The target, a four-helix bundle protein from Robertkochia, had the sequence: MNHLEIKSFEFSLNIVKFCKGLATEQKEYIISKQLLKSGTAIGANYREAAYAESRADFIHKMCISQKECNETIYWLDILQRSNDYDEEFQKQLKEEATVLMKLISKTILTAKRNRKAQKI

The starting binder, an antibody Fv, had the sequence: VH: QVQLQQPGAELVKPGASVKLSCKASGYTFAVYFMHWVKQRPGRGLEWIGRIFPLTDTTKYNEKFKSKATLTVDKPSSTAYMQLSSLTSEDSAVYYCARRSLRRDSGFDYWGQGTTLTVSS VL: QAVVTQESALTTSPGETVTLTCRSSTGAITTNSRVNWVQEKPDHLFTGLIGGTSNRIPGVPARFSGSLIGDKAALTITGAQTEDEAIYFCALEENGVAVFGGGTKLTVL

Predicted starting complex, target first:
Amino acid sequence: MNHLEIKSFEFSLNIVKFCKGLATEQKEYIISKQLLKSGTAIGANYREAAYAESRADFIHKMCISQKECNETIYWLDILQRSNDYDEEFQKQLKEEATVLMKLISKTILTAKRNRKAQKI
Amino acid sequence: QVQLQQPGAELVKPGASVKLSCKASGYTFAVYFMHWVKQRPGRGLEWIGRIFPLTDTTKYNEKFKSKATLTVDKPSSTAYMQLSSLTSEDSAVYYCARRSLRRDSGFDYWGQGTTLTVSS
Amino acid sequence: QAVVTQESALTTSPGETVTLTCRSSTGAITTNSRVNWVQEKPDHLFTGLIGGTSNRIPGVPARFSGSLIGDKAALTITGAQTEDEAIYFCALEENGVAVFGGGTKLTVL
Repeated sequence: MNHLEIKSFEFSLNIVKFCKGLATEQKEYIISKQLLKSGTAIGANYREAAYAESRADFIHKMCISQKECNETIYWLDILQRSNDYDEEFQKQLKEEATVLMKLISKTILTAKRNRKAQKI
Repeated sequence: QVQLQQPGAELVKPGASVKLSCKASGYTFAVYFMHWVKQRPGRGLEWIGRIFPLTDTTKYNEKFKSKATLTVDKPSSTAYMQLSSLTSEDSAVYYCARRSLRRDSGFDYWGQGTTLTVSS
Repeated sequence: QAVVTQESALTTSPGETVTLTCRSSTGAITTNSRVNWVQEKPDHLFTGLIGGTSNRIPGVPARFSGSLIGDKAALTITGAQTEDEAIYFCALEENGVAVFGGGTKLTVL
């Protein structure tokens, strides 16, 4: 079973619920929109990497997923530091995004090492 | 029409455990804090703790940390509080109360309370 | 550790303005603290009135207002009505921990 696939999909579901609640229940329309896009893009770009045309293309698509994960952490940090919201609500979401960042980064590093080994 | 539904009464024996329920309706359960409060006659209100259902993140009053355990079942929109090692001091009315993510929201909706009687 | 103190009882008349107060044992209540006000009517009917010290919860009558007065928090009822006869609790909220006061019994005669 692929941990990155499962975790990124579960995270996307949580992000959808959270951002919908921010928009409809809390009338926070700006950050919620950005967070929704970046948070769900982590898994979406991971899924695209499964159909990569080469190892270089795989690394590229995984780097996009990595960038989206970093942006997601940024928006969660913005919400955490806002005086308008309780700081505890996003703590586990940020922990989940951090786990995803580590898994994606390790996958990229492994793919780069294997690419080098095969060239010579 | 936000509603928090609690059973009216529970009768339990000393030394046992009980799991009190709070069924929510009329709002997005996952993105509101659920708080639990104890009321004994003439002793005002005591805050027990809170849970954020989306992330299962909890915070407890230190007095209740070894007594109470807060959980949720998101599919049924139900919050639970388990009270362990019951004594007569645990006989009280227990409320659930909702709170949004915003720091200025307050405890806007309350359950009707469950009267817990601990008796041999 | 903190003790939150309220008047035990107050009496007012219909149409009068009454102010309930809430004091912390640990010092002045400031804008860094969040003060919540809750109304209890007979048969354990609890309703939120004020959140974040002064924010009136949607659906709460405009006669209810929250504020800071000196080093205390206050709930003011401008033009009290007979249905306002209830017990009023304040809750001081800091760092995700809440402490409730003992409640004020308001009688409207």

Binder residues are marked HC (heavy chain) or LC (light chain) and numbered sequentially along each chain; unmarked residues belong to the target. All structures and binding outcomes described here came from computational prediction rather than measurement.

The site spanned two stretches of the target. In the helical stretch from N14 to Q26, HC L54 lay against N14, K17 and F18, while HC T28 and HC Y32 hydrogen-bonded to E25. The second stretch included the loop D84, Y85 and D86 and its flanking helices. There, HC L101, HC R102 and HC R103 ran along the loop, HC F33 and HC F52 met F89, and HC R50 and LC R34 formed salt bridges with D86.

## Variant 1: HC R103H

The binder bearing HC R103H was predicted to underperform the starting design by a wide margin. In CDR-H3, the arginine had lain along N83, D84 and Y85, hydrogen-bonding to all three and forming a salt bridge with E87. Histidine is shorter and mostly uncharged, so it probably could not span this network, although the variant could not be placed reliably on the target.

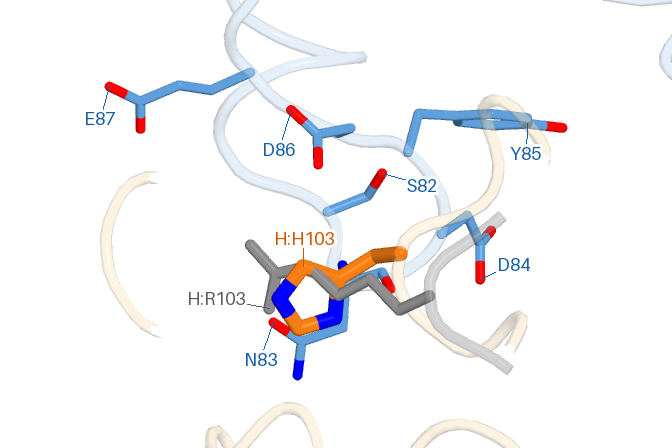
HC R103H, with the old side chain in gray, the new one in orange and target residues S82 to E87 in blue. Here and below, any dashes link polar atoms that lie close in one sampled model; some don't hold up in repeat predictions, and the text doesn't count them.

## Variant 2: HC Y32K

HC Y32K was modelled as a regression from the running best. This CDR-H1 tyrosine had rested against E25 and hydrogen-bonded to it. Lysine could in principle pair with glutamate, but no dependable pose emerged, suggesting that a flexible cation was a poor substitute for the ring and its hydroxyl.

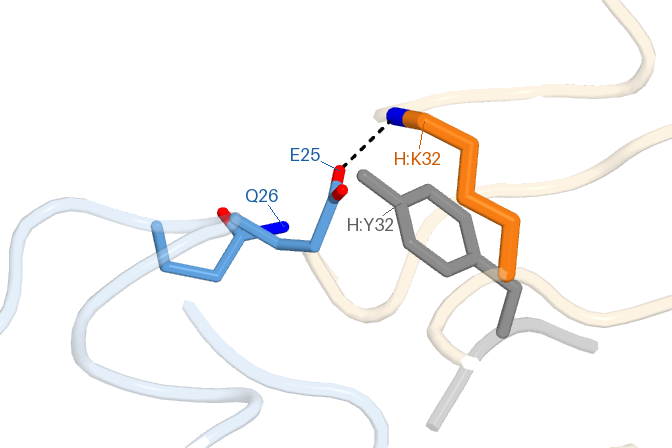
HC Y32K beside target E25 and Q26.

## Variant 3: HC T55S/S100L

The computed verdict on HC T55S/S100L was sharply reduced binding. HC T55 in CDR-H2 had touched Q92, and HC S100 in CDR-H3 had hydrogen-bonded to Q26. One change removed a methyl group and the other replaced a hydroxyl with hydrophobic bulk. The resulting complex was uncertain, and the two effects could not be separated.

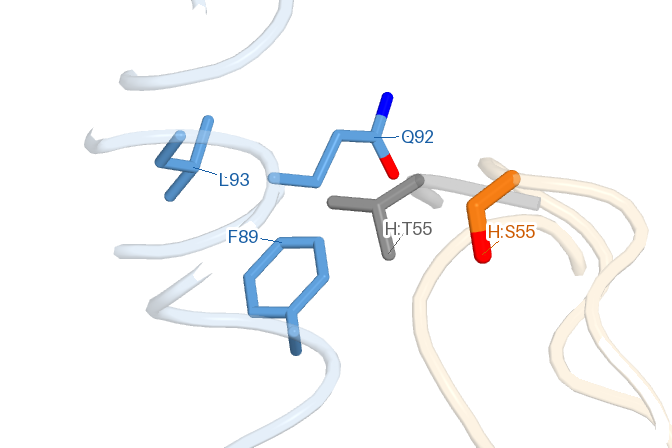
HC T55S with target F89, Q92 and L93.

## Variant 4: HC T28Q/R102F

There was reason to expect that HC T28Q/R102F made binding much weaker. HC T28 in CDR-H1 had hydrogen-bonded to E25, and HC R102 had leaned on Y85. Glutamine lengthened the first side chain, while phenylalanine made the second rigid and neutral. Their new contacts could not be established, and neither change could be blamed alone.

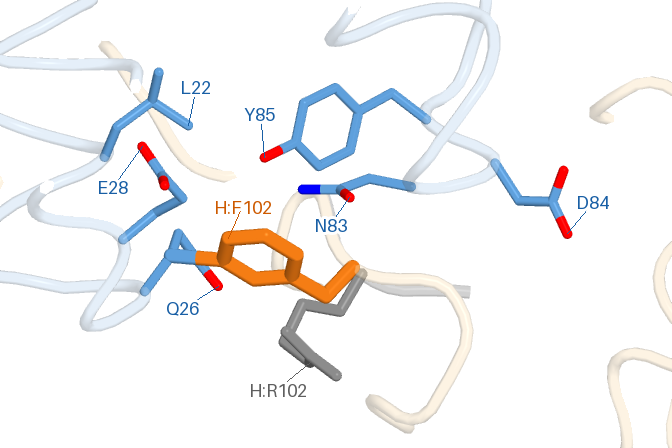
HC R102F among target residues including Q26, N83, D84 and Y85.

## Variant 5: HC T28D/LC R34P

Swapping in HC T28D/LC R34P was predicted to give a stronger binder, and both changes were carried forward. HC D28 still touched E25, but the threonine's hydrogen bond gave way to two neighbouring negative charges. In CDR-L1, proline gave up the arginine's salt bridge with D86 and made no lasting target contact. Both effects looked unfavourable, so the contacts did not explain the gain, nor could it be assigned to either change.

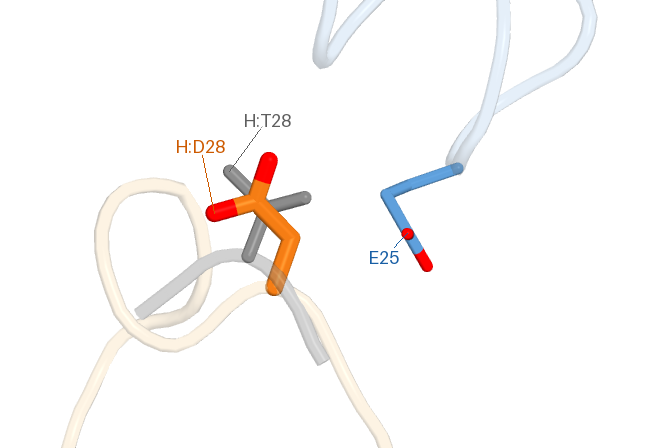
HC T28D next to target E25.

## Variant 6: HC D28K

The affinity of the HC D28K variant was estimated to be far lower than that of the new running best. The aspartate had sat close to E25, where a positive charge might have seemed preferable, yet lysine yielded no trustworthy pose. Simple charge pairing appeared to be a poor guide at this position.

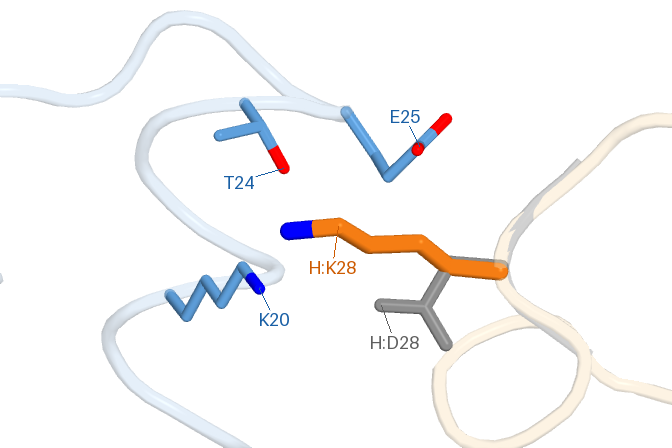
HC D28K laid onto the earlier design's pose, with target K20, T24 and E25.

## Variant 7: HC Y32K/S100Q

The binder bearing HC Y32K/S100Q fell well short of the running best in the predictions, with no clear binding geometry. HC Y32 had still hydrogen-bonded to E25, whereas HC S100 by then only grazed Q26. Losing the tyrosine probably contributed, as it had in variant 2, but the effect of the longer glutamine was not isolated.

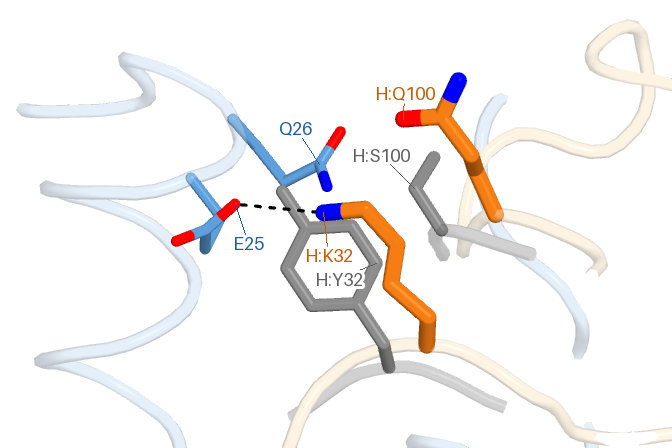
HC Y32K/S100Q with target E25 and Q26.

## Variant 8: HC S100F/R103K

HC S100F/R103K was computed to be a large regression. Phenylalanine put a bulky ring where serine had brushed Q26. Lysine kept the charge of HC R103 but lacked its flat guanidinium group, which may have suited the surface from N83 to Y85. The pose was unresolved, and either change could have been responsible.

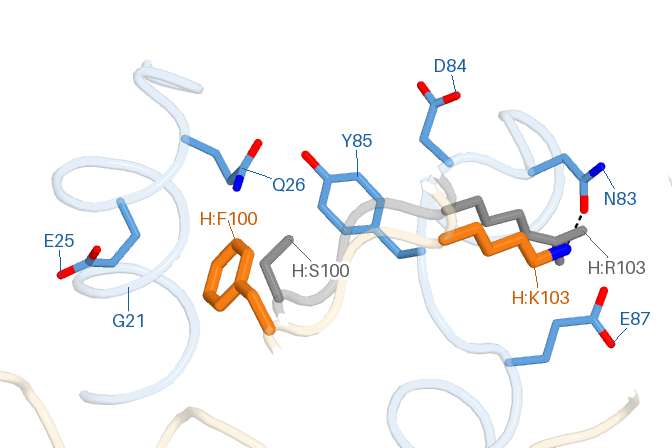
HC S100F/R103K with target residues including E25, Q26, N83, D84 and Y85.

## Variant 9: HC Y32H/F52Y

For HC Y32H/F52Y, the predicted verdict was greatly reduced binding. Histidine shortened the side chain that had hydrogen-bonded to E25. In CDR-H2, tyrosine added a hydroxyl to a ring in light contact with F18 and F89. Lost reach and misplaced polarity were both plausible causes, but no reliable structure distinguished them.

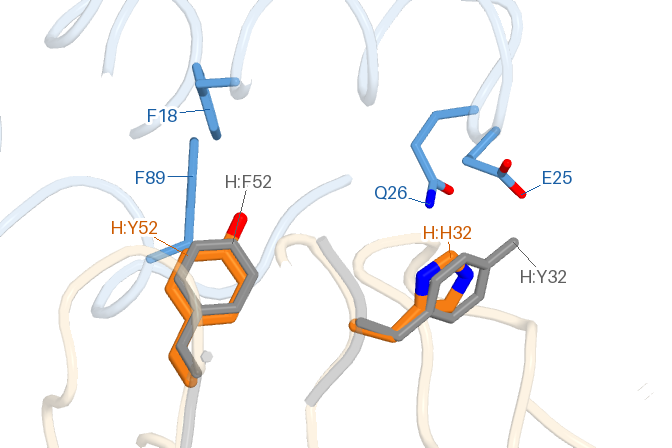
HC Y32H/F52Y laid onto the earlier design's pose, with target F18, E25, Q26 and F89.

## Variant 10: HC R102I/R103I

HC R102I/R103I was expected to weaken binding severely. Together the arginines had covered N83, D84 and Y85, with HC R103 hydrogen-bonding to N83 and, through its backbone, to D84. Two short, branched hydrophobic residues presumably suited this acidic loop poorly, though their placement remained uncertain.

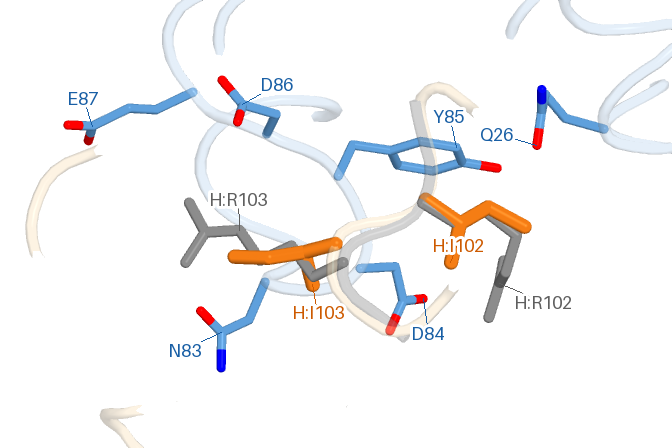
HC R102I/R103I laid onto the earlier design's pose, with target Q26 and N83 to E87.

## Variant 11: HC R103Q

Introducing HC R103Q left a far weaker binder in the predictions, and one without a well-defined pose. Glutamine could still donate hydrogen bonds, but it lacked the charge and length that arginine had brought to N83, D84 and Y85. Together with variant 1, this suggested that polarity alone was insufficient here.

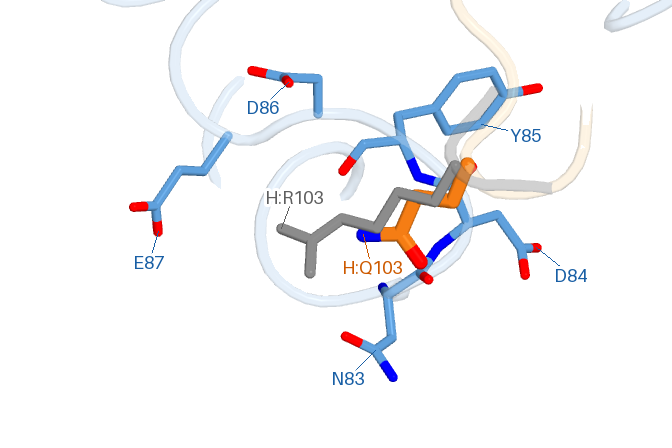
HC R103Q laid onto the earlier design's pose, with target N83 to E87.

## Variant 12: LC N95L

The estimated affinity of the LC N95L variant was far below that of the running best. This CDR-L3 asparagine had made only glancing contact with E87, and the leucine could not be confidently positioned. A hydrophobic group may have been unwelcome beside the glutamate, but so slight a contact did not explain so large a loss.

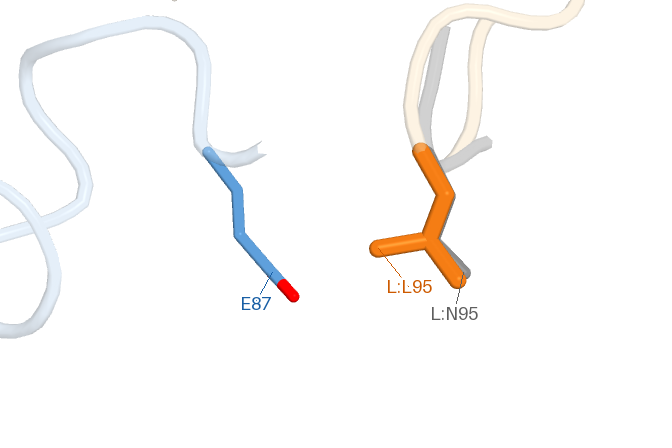
LC N95L near target E87.

## Variant 13: HC L101I

The binder bearing HC L101I was predicted to outperform the running best, and the change was kept. Leucine had contacted F18, Q26 and F89. Isoleucine exchanged F18 for Y85 while retaining the other two and the main-chain hydrogen bond with D86. Branching closer to the backbone may have fitted the space by Y85 and F89 better, enough to offset the loss of the hydrogen bond from HC R103 to N83.

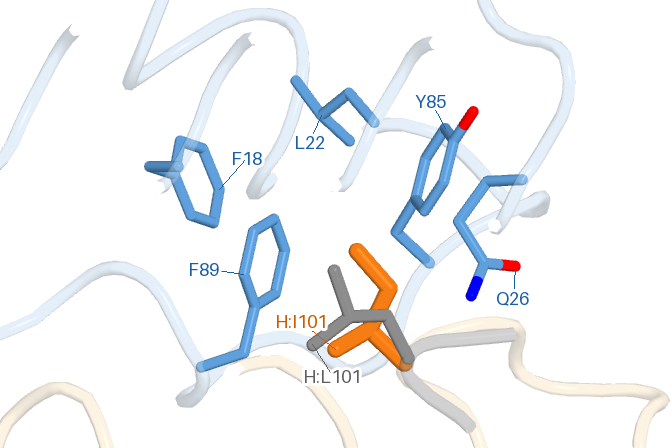
HC L101I with target F18, L22, Q26, Y85 and F89.

## Variant 14: HC R50I

HC R50I was modelled as essentially no change from the running best and was not retained. The CDR-H2 salt bridge with D86 disappeared, and isoleucine found no stable partner. However, HC R99 took up a salt bridge with D86, while HC V31 gained contact with F18 and HC F33 with E88. These adjustments may have compensated.

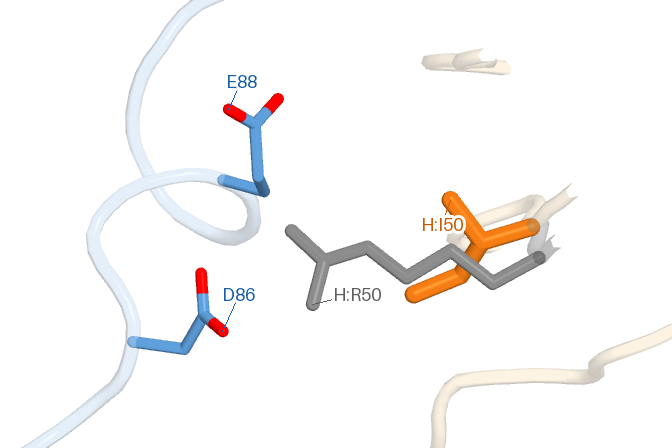
HC R50I with target D86 and E88.

## Variant 15: HC A30L/F33Y

The computed verdict on HC A30L/F33Y was improved binding, and both CDR-H1 changes were adopted. Alanine had scarcely reached K17, whereas leucine settled against it. HC F33 had contacted D86 and F89; tyrosine lay against D86 and E88 and added hydrogen bonds to D86 and the backbone of F89.

Elsewhere, the HC D28 backbone gained a hydrogen bond to E25, HC R50 formed a salt bridge with E88, and LC E93 no longer sat near the like-charged D86. Both fuller packing and the new hydroxyl plausibly helped, but neither change was tested alone.

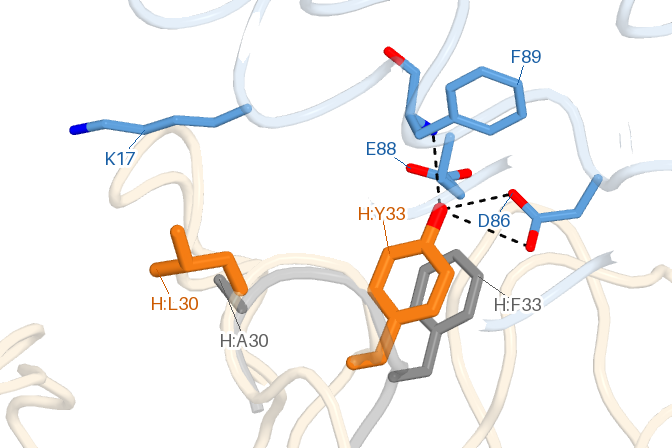
HC A30L/F33Y with target K17, D86, E88 and F89.

## The resulting design

The best design overall combined HC T28D/A30L/F33Y/L101I with LC R34P. It had a confidently modelled interface and was predicted to bind far better than the starting design.

Its sequence was: VH: QVQLQQPGAELVKPGASVKLSCKASGYDFLVYYMHWVKQRPGRGLEWIGRIFPLTDTTKYNEKFKSKATLTVDKPSSTAYMQLSSLTSEDSAVYYCARRSIRRDSGFDYWGQGTTLTVSS VL: QAVVTQESALTTSPGETVTLTCRSSTGAITTNSPVNWVQEKPDHLFTGLIGGTSNRIPGVPARFSGSLIGDKAALTITGAQTEDEAIYFCALEENGVAVFGGGTKLTVL

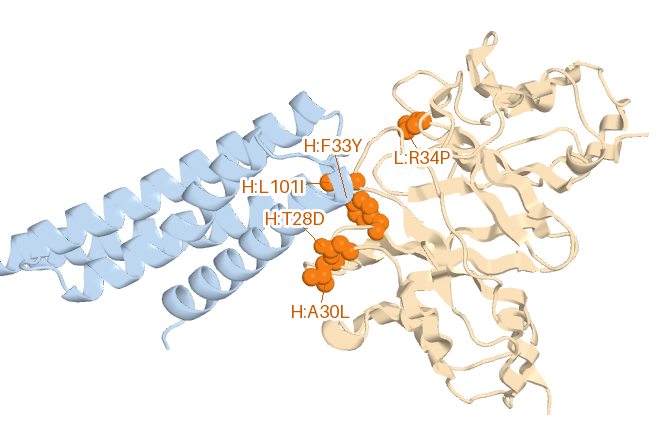
The whole final complex, with the target in pale blue, the binder in pale orange and the side chains that differ from the start as orange spheres.

Overall, the predictions favoured an interface carried by the heavy chain. Along the helix bearing E25, they favoured tyrosine at HC 32, with leucines at HC 30 and HC 54 against K17. Around the acidic loop, they favoured isoleucine at HC 101 against Y85 and F89, a hydrogen-bonding aromatic at HC 33, and arginine at HC 103, which finally paired with D84. HC R102 rested on Y85, and further positive charges met D86 (HC R99) and E88 (HC R50 and HC K59), although HC R50 appeared replaceable. Support for HC D28, HC L30, HC Y33 and LC P34 came from paired changes.

The predictions disfavoured replacing HC R103 or HC Y32, placing lysine near E25 at HC 28 or HC 32, and introducing leucine at LC 95. Larger residues at HC 100 and hydrophobic ones at HC 102 also fared poorly, though these were tried only alongside other changes.